# Fitting a minibinder to a restriction endonuclease

A tryptophan, the largest of the side chains, ends the chain of our target, a bacterial type II restriction endonuclease. All structures and binding effects here are computed, and only experiments could confirm them.

Target sequence: MVEIKTSKEIHPKIYAYTTPTVTSNEGWIKIGYTERDVTQRIKEQTHTAHIDTDVLWTGDAAYTEEPDKGKTFKDHDFHHFLSFHDVERRPKTEWFYFNGTPEKSKNLFDKFVQHDLSGYQPGQGQDYTFW

Starting binder: QEDEENEKIVEEIREAMKNMSLEEKVELLKAEVKKAAEAGNEGLMELLKELIVEVIKGAKNDEELMQLFDINSAALNVIDKLRRRREQQ

Structure prediction before any mutation:
Amino acid sequence: MVEIKTSKEIHPKIYAYTTPTVTSNEGWIKIGYTERDVTQRIKEQTHTAHIDTDVLWTGDAAYTEEPDKGKTFKDHDFHHFLSFHDVERRPKTEWFYFNGTPEKSKNLFDKFVQHDLSGYQPGQGQDYTFW
Amino acid sequence: QEDEENEKIVEEIREAMKNMSLEEKVELLKAEVKKAAEAGNEGLMELLKELIVEVIKGAKNDEELMQLFDINSAALNVIDKLRRRREQQ
């Protein structure tokens, strides 16, 4: 394992936001992925479209505990974990329903990165596909 | 020359989308972004990014909006991936 961090090292992130001004999205959270700065990425998505977002949380897309400590994962791995925990996914989207308990999204993310997987088997090497 | 070709491609896409359902628009935009990324055509990728924002502004309902946000975020990730490949060499 390389211990030295460089400016070119990729630090992928998972982010979660809502769109409070879109009332039919109430209870729905977008779970996204970026290899760049999260704040800048969210601005790129939303300011040019004039849709307000409320960022609930962000986190490193990497496990924090053994056996896979430091290994990165993709958004689809976490998305599958959410489905494994019976979180409703809007068909053909990356929007997940948490109703009035948005904090559950962070709690599940924390479990996932801590390798507290409750039998879920994460996929390594599956390419992130654009669709 | 390349700019002229890219703008013609975008206009053809815009024309094609006029009578498309949401599902058809999504599939077309996905295919075109993938093609531009595979070709390394950064100019076309930027124009497609702008086209996606234009489509988002015209969303007719929340189902369209949610899917278009996904396309927008995915397109930005594709642009980052191409940029990263170039930086690695």
């Amino acid at each position: 394992m390389v211990e030295i961090k460089t400016s070119k090292e990729i630090h992928p992130k998972i982010y979660a936001y809502t769109t409070p001004t879109v009332t039919s999205n109430e209870g729905w959270i977008k779970i996204g992925y970026t290899e760049r700065d999260v704040t800048q990425r969210i601005k790129e998505q939303t300011h040019t479209a004039h849709i307000d977002t409320d960022v609930l949380w962000t986190g490193d897309a990497a496990y924090t505990e053994e056996p896979d400590k430091g290994k990165t994962f993709k958004d689809h791995d976490f998305h599958h974990f959410l489905s494994f925990h019976d979180v409703e996914r809007r068909p053909k989207t990356e929007w997940f329903y948490f109703n009035g308990t948005p904090e559950k999204s962070k709690n599940l993310f924390d479990k996932f990165v801590q390798h507290d997987l409750s039998g879920y088997q994460p996929g390594q090497g599956q390419d992130y596909t654009f669709w | 020359q390349e700019d002229e070709e890219n703008e013609k491609i975008v206009e053809e896409i815009r024309e094609a989308m006029k009578n498309m359902s949401l599902e058809e628009k999504v599939e077309l935009l996905k295919a075109e972004v993938k093609k531009a990324a595979e070709a390394g055509n950064e100019g076309l990728m930027e124009l497609l990014k702008e086209l996606i924002v234009e489509v988002i502004k015209g969303a007719k309902n929340d189902e369209e909006l949610m899917q278009l946000f996904d396309i927008n975020s995915a397109a930005l990730n594709v642009i980052d991936k191409l940029r990263r490949r170039r930086e690695q060499q």

The starting minibinder has no reliable modelled pose. Each variant is built on the best design so far, called the reference, and compared with it. Residues belong to the binder unless marked as the target's.

## Variant 1

Problem: What do Lys30→Met in helix 2 and Asp62→Trp in helix 4 achieve?

Solution: Predicted binding is reduced. Two charges give way to hydrophobic groups, but neither design has a trustworthy pose to explain the loss.

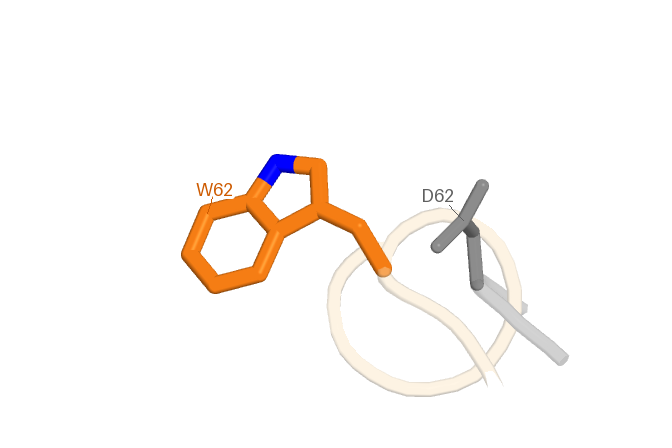
Asp62→Trp, with no target residue near enough to draw; close-ups show old side chains in gray, new in orange and the target in blue. Here and below, any dashes link polar atoms that lie close in one sampled model; some don't hold up in repeat predictions, and the text doesn't count them.

## Variant 2

Problem: How does Lys30→Gly fare with Leu76→Ile in helix 4?

Solution: It comes out behind in the prediction, still without a dependable pose. Both replacements favor helices less, which may contribute.

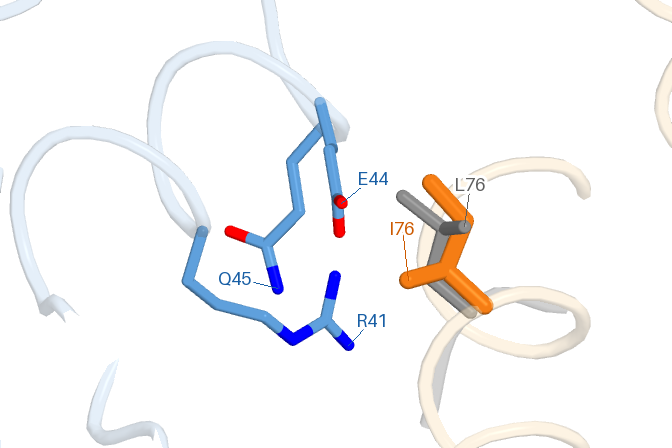
Leu76→Ile beside target Arg41, Glu44 and Gln45.

## Variant 3

Problem: What follows from Val33→Gly in helix 2 and Arg83→Glu in helix 4?

Solution: Predicted binding is greatly improved, and this becomes the reference. A credible pose appears, with Gly33 grazing target Trp131 and Glu83 forming a salt bridge to target Arg36. Removing bulk near the tryptophan or a positive charge near the arginine could each be responsible.

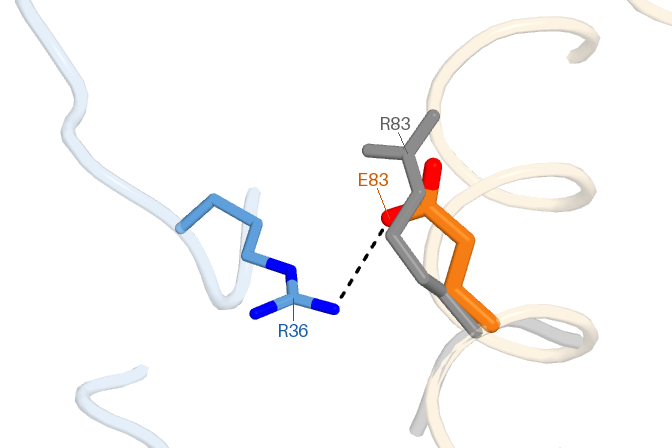
Arg83→Glu beside target Arg36.

## Variant 4

Problem: What if helix 4 takes Asp70→Leu and Glu83→Val?

Solution: The pair is expected to hurt badly, and the pose becomes uncertain. In the reference, Asp70 forms a salt bridge with target Lys30 and hydrogen bonds to target Trp95 and the backbone of target Glu94. Leucine's side chain can do none of this, nor can valine pair with target Arg36.

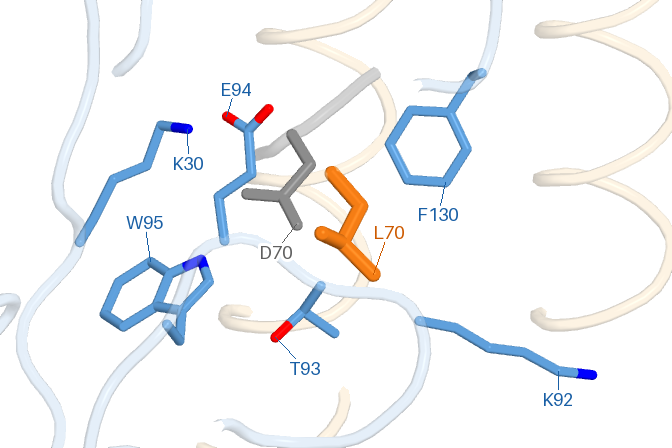
Asp70→Leu among target Lys30, Glu94 and Trp95.

## Variant 5

Problem: How do Asn77→Leu and Asp80→Ser, a turn apart in helix 4, perform?

Solution: This is a far poorer predicted binder, with no settled pose. The changes remove the Asn77 amide, which hydrogen bonds to the backbone of target Tyr33, and the Asp80 charge, which bridges target Arg36 and Arg41. Either loss could matter.

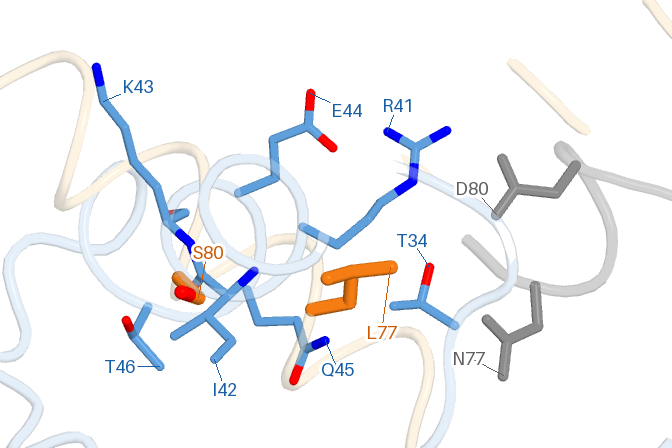
Asn77→Leu and Asp80→Ser near target Thr34, Arg41 and Gln45.

## Variant 6

Problem: What comes of Lys30→Leu with Leu76→Tyr?

Solution: The variant is far inferior by the score and cannot be placed reliably. In the reference, Lys30 lies against target Phe130, and Leu76 against target Arg41 and Glu44. A tyrosine ring may fit that spot poorly, though the change at 30 could also be the cause.

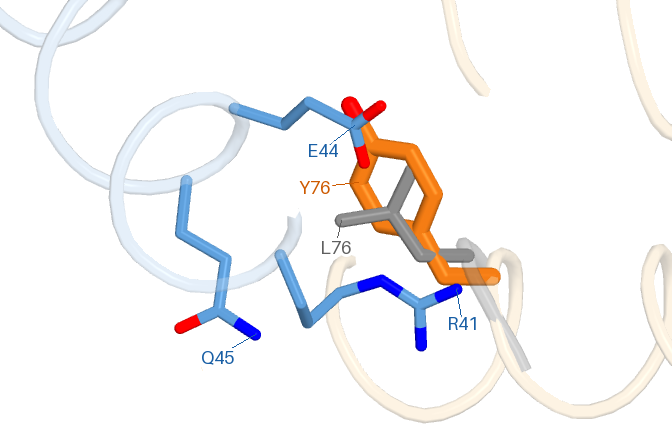
Leu76→Tyr beside target Arg41, Glu44 and Gln45.

## Variant 7

Problem: Where do Gly33→Tyr and, in helix 4, Arg84→His lead?

Solution: Predicted binding is sharply reduced, leaving no clear pose. Tyrosine may crowd target Trp131, which glycine only brushes. Histidine, shorter and mostly neutral, is a poor substitute in the salt bridge between Arg84 and target Glu35.

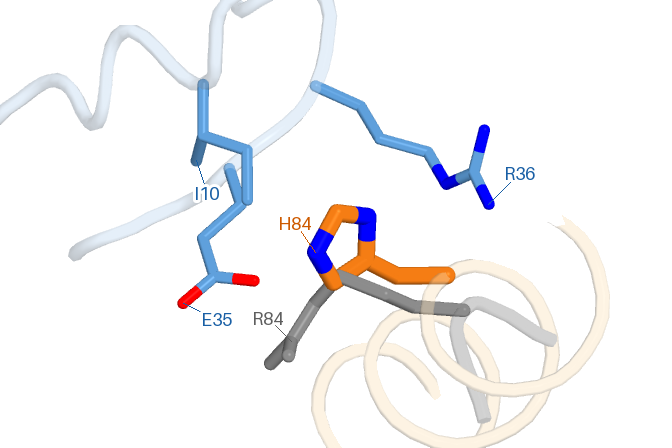
Arg84→His near target Ile10, Glu35 and Arg36.

## Variant 8

Problem: What happens with Lys30→Arg and, in helix 4, Ala74→Arg?

Solution: The pair is expected to help greatly and becomes the reference. Like alanine, Arg74 touches target Trp131, but it also reaches a salt bridge with target Glu94, despite the positive target Arg89 nearby. Position 30 leaves target Phe130 and Trp131, and both arginines hydrogen bond to the backbone of target Lys92. The pose shifts too, pairing Glu27 with target Lys92, so the gain may be widely shared.

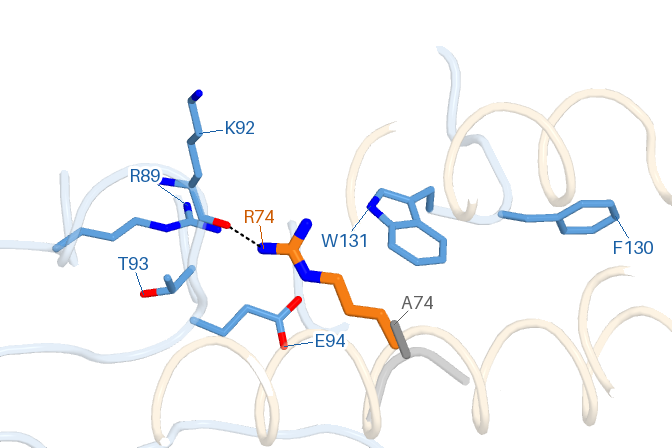
Ala74→Arg among target Arg89, Lys92, Glu94 and Trp131.

## Variant 9

Problem: How do Arg74→Met and Leu76→Gln compare?

Solution: They come out far behind in the prediction, without a convincing pose. Methionine has length but no charge to offer target Glu94, while glutamine puts a polar group where leucine rests on target Arg41. Their effects cannot be separated.

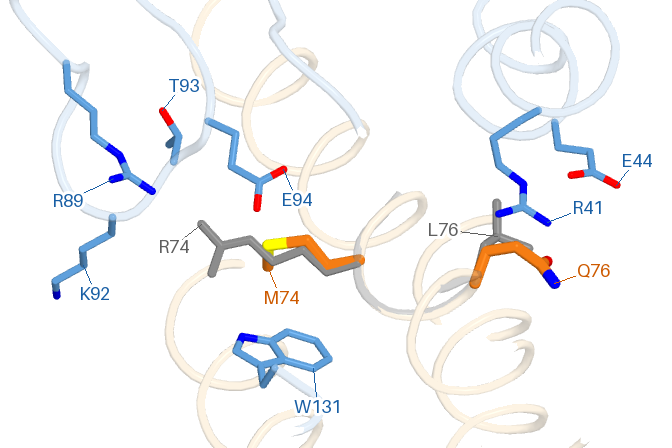
Arg74→Met and Leu76→Gln near target Arg41, Glu94 and Trp131.

## Variant 10

Problem: What is the effect of Lys34→Gln in helix 2 with Glu83→Asp?

Solution: Predicted binding is much reduced. Asp83 keeps the bridge to target Arg36, but Gln34 only skims target Trp131, where lysine's long chain makes fuller contact. That, and Arg74 losing its bond to the backbone of target Lys92, may explain the drop.

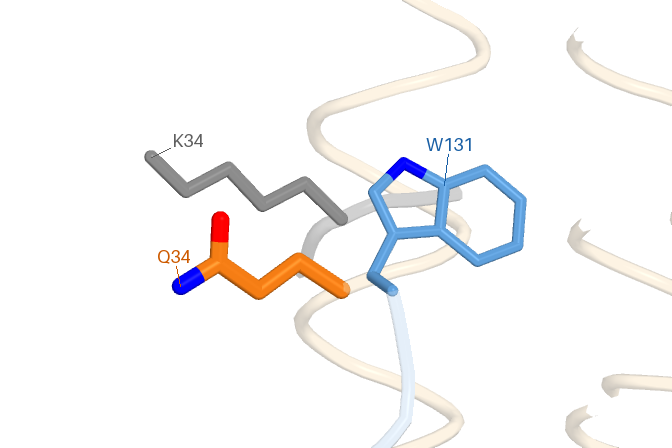
Lys34→Gln beside target Trp131.

## Variant 11

Problem: What do Met66→Arg and Asp80→Phe do in helix 4?

Solution: They make a much poorer predicted binder whose placement is doubtful. Met66 nestles against target Thr19, Asn25 and Trp95, where a charge may be hard to bury. Phenylalanine forfeits the Asp80 salt bridges to target Arg36 and Arg41.

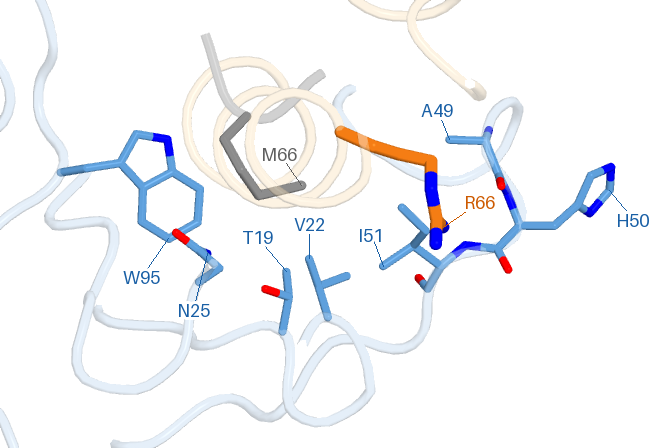
Met66→Arg near target Thr19, Asn25 and Trp95.

## Variant 12

Problem: How does Arg30→Asp fare alongside Ser73→Leu in helix 4?

Solution: The combination is expected to hurt considerably. Position 30 trades target Lys92 for hydrogen bonds to target Trp131. Leu73 still touches target Gln45 but lacks serine's hydrogen bond to target Lys30. Met66 and Asn72 also lose hydrogen bonds, suggesting that helix 4 sits less snugly.

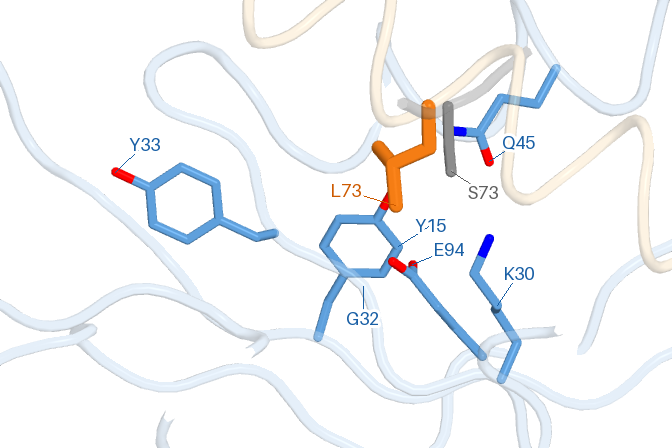
Ser73→Leu near target Lys30 and Gln45.

## Variant 13

Problem: What results from Val55→Ser in helix 3 and Asp62→Gln?

Solution: The prediction puts this variant far behind. Gln62 stays on target Val22 and adds a hydrogen bond to target Ser24, while neither residue at 55 steadily touches the target, so local contacts give no explanation. Farther off, Arg74 loses its bridge to target Glu94 and Ala37 leaves target Trp131.

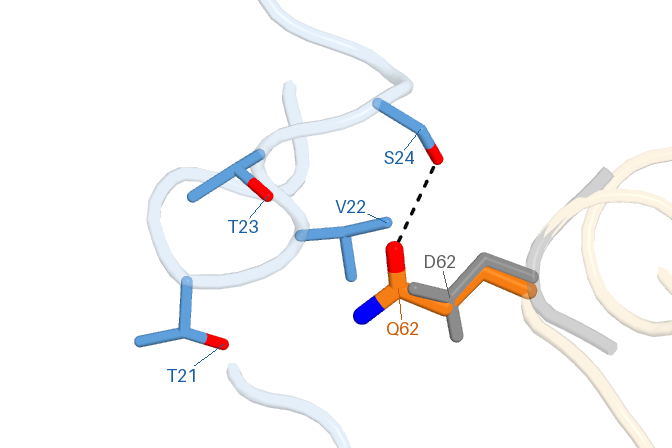
Asp62→Gln beside target Val22 and Ser24.

## Variant 14

Problem: What about Ala37→Met in helix 2 with Asn77→Val?

Solution: Predicted binding falls steeply, and no firm pose remains. Methionine may be too large where alanine meets target Trp131. Valine cannot reproduce the hydrogen bonds from Asn77 to target Arg41 and the backbone of target Tyr33.

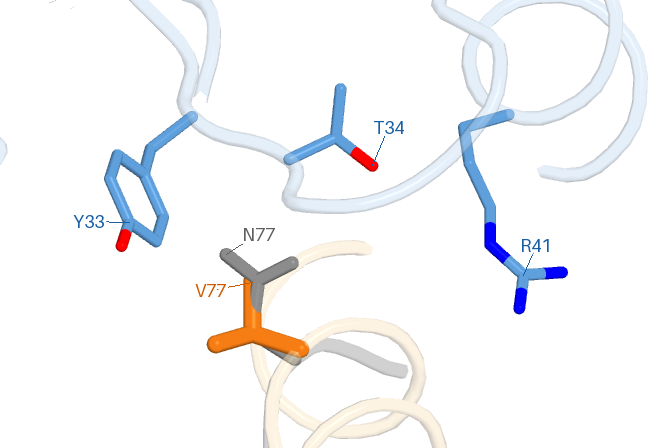
Asn77→Val near target Tyr33, Thr34 and Arg41.

## Variant 15

Problem: How does helix 4 respond to Lys81→Arg and Glu83→Gly?

Solution: Predicted binding is essentially unchanged, and the reference stays. Position 81 leaves target Phe130, as do Val78 and Leu82, and the bridge from 83 to target Arg36 disappears. That bridge therefore seems dispensable here, hinting that variant 3 owes more to removing arginine or valine.

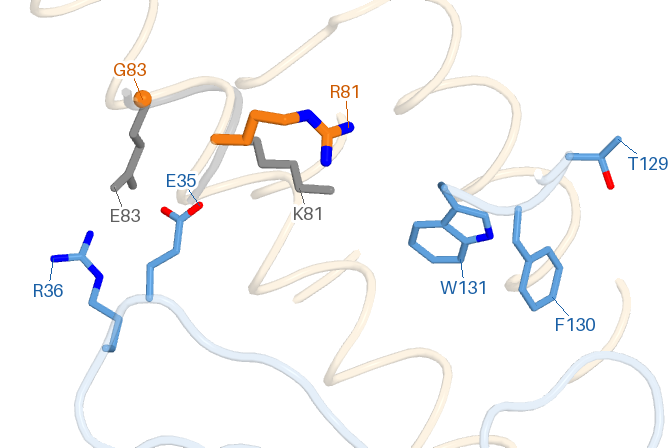
Lys81→Arg and Glu83→Gly near target Arg36 and Phe130.

## Variant 16

Problem: What do Glu50→Asp in helix 3 and Phe69→Ile in helix 4 bring?

Solution: This is a better predicted binder and the new reference. Position 50 has no lasting target contact either way. Ile69 keeps phenylalanine's contacts with target Gln45 and Thr46 but gives up target Ala49 and Ile51. The smaller side chain may let its neighbors settle, since Ile56 now meets target Thr48 and Met66 meets target Val22, though neither change is tested alone.

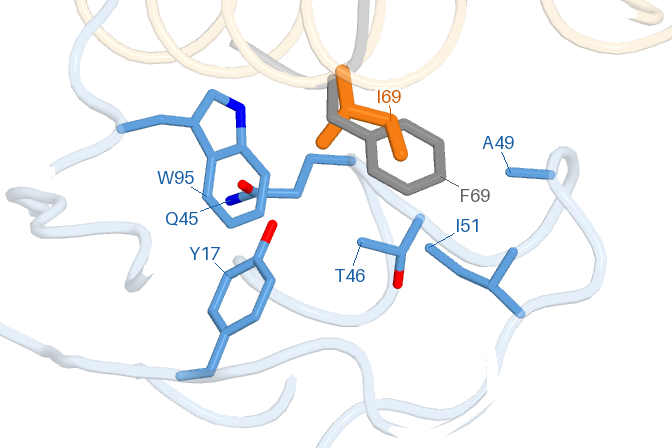
Phe69→Ile among target Gln45, Thr46, Ala49 and Ile51.

## Variant 17

Problem: What is the outcome of Glu83→Asp with Arg84→Tyr?

Solution: The variant is inferior by the score. Asp83 still pairs with target Arg36, and Tyr84 still touches target Ile10, but the salt bridge from 84 to target Glu35 is gone. That is a plausible cause, along with Asp70 and Arg74 packing less against target Glu94.

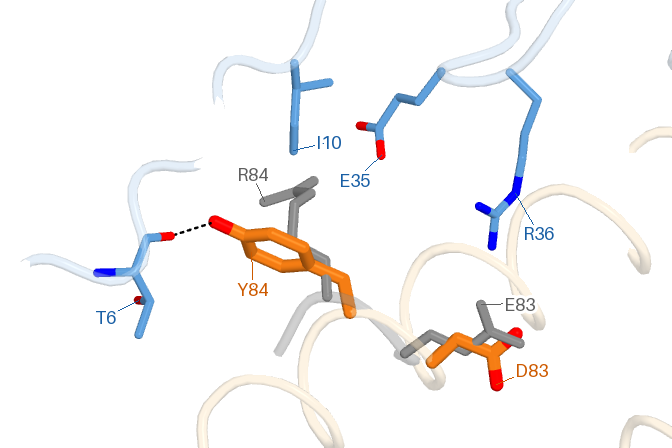
Glu83→Asp and Arg84→Tyr near target Ile10, Glu35 and Arg36.

## What the target wants

Variant 16 is the best design, far ahead of the start in the prediction and with a confidently modelled interface. It carries Lys30→Arg, Val33→Gly, Glu50→Asp, Phe69→Ile, Ala74→Arg and Arg83→Glu.

Final binder: QEDEENEKIVEEIREAMKNMSLEEKVELLRAEGKKAAEAGNEGLMELLKDLIVEVIKGAKNDEELMQLIDINSRALNVIDKLERRREQQ

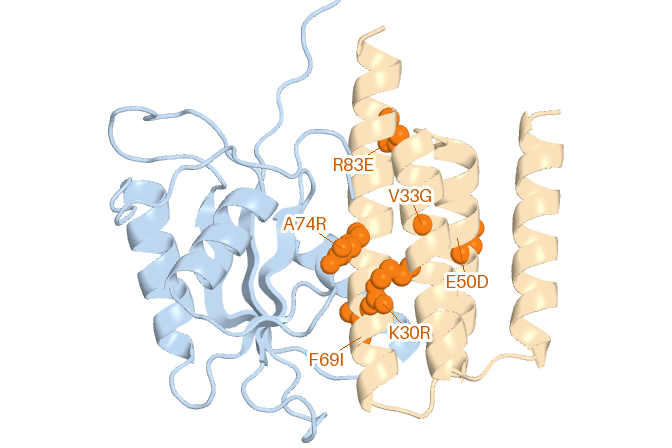
The final complex, with the target pale blue, the binder pale orange and side chains that differ from the start as orange spheres.

Because changes come in pairs, each position's preference is an inference. Helix 4 carries most of the interface, and the predictions favor matching its charges to the target's: Asp70 for target Lys30, Arg74 for target Glu94, Asp80 for target Arg36 and Arg41, and Arg84 for target Glu35. Between them, compact polar Ser73 and Asn77 supply hydrogen bonds, while Met66, Ile69 and Leu76 provide nonpolar packing. Position 83 appears more forgiving.

In helix 2, the predictions favor small residues at 33 and 37 and a long lysine at 34 around target Trp131, with Arg30 reaching target Lys92. They disfavor bulk at 33 or 37, a charge at 66, and hydrophobic replacements for the polar residues at 70, 73, 77 and 80.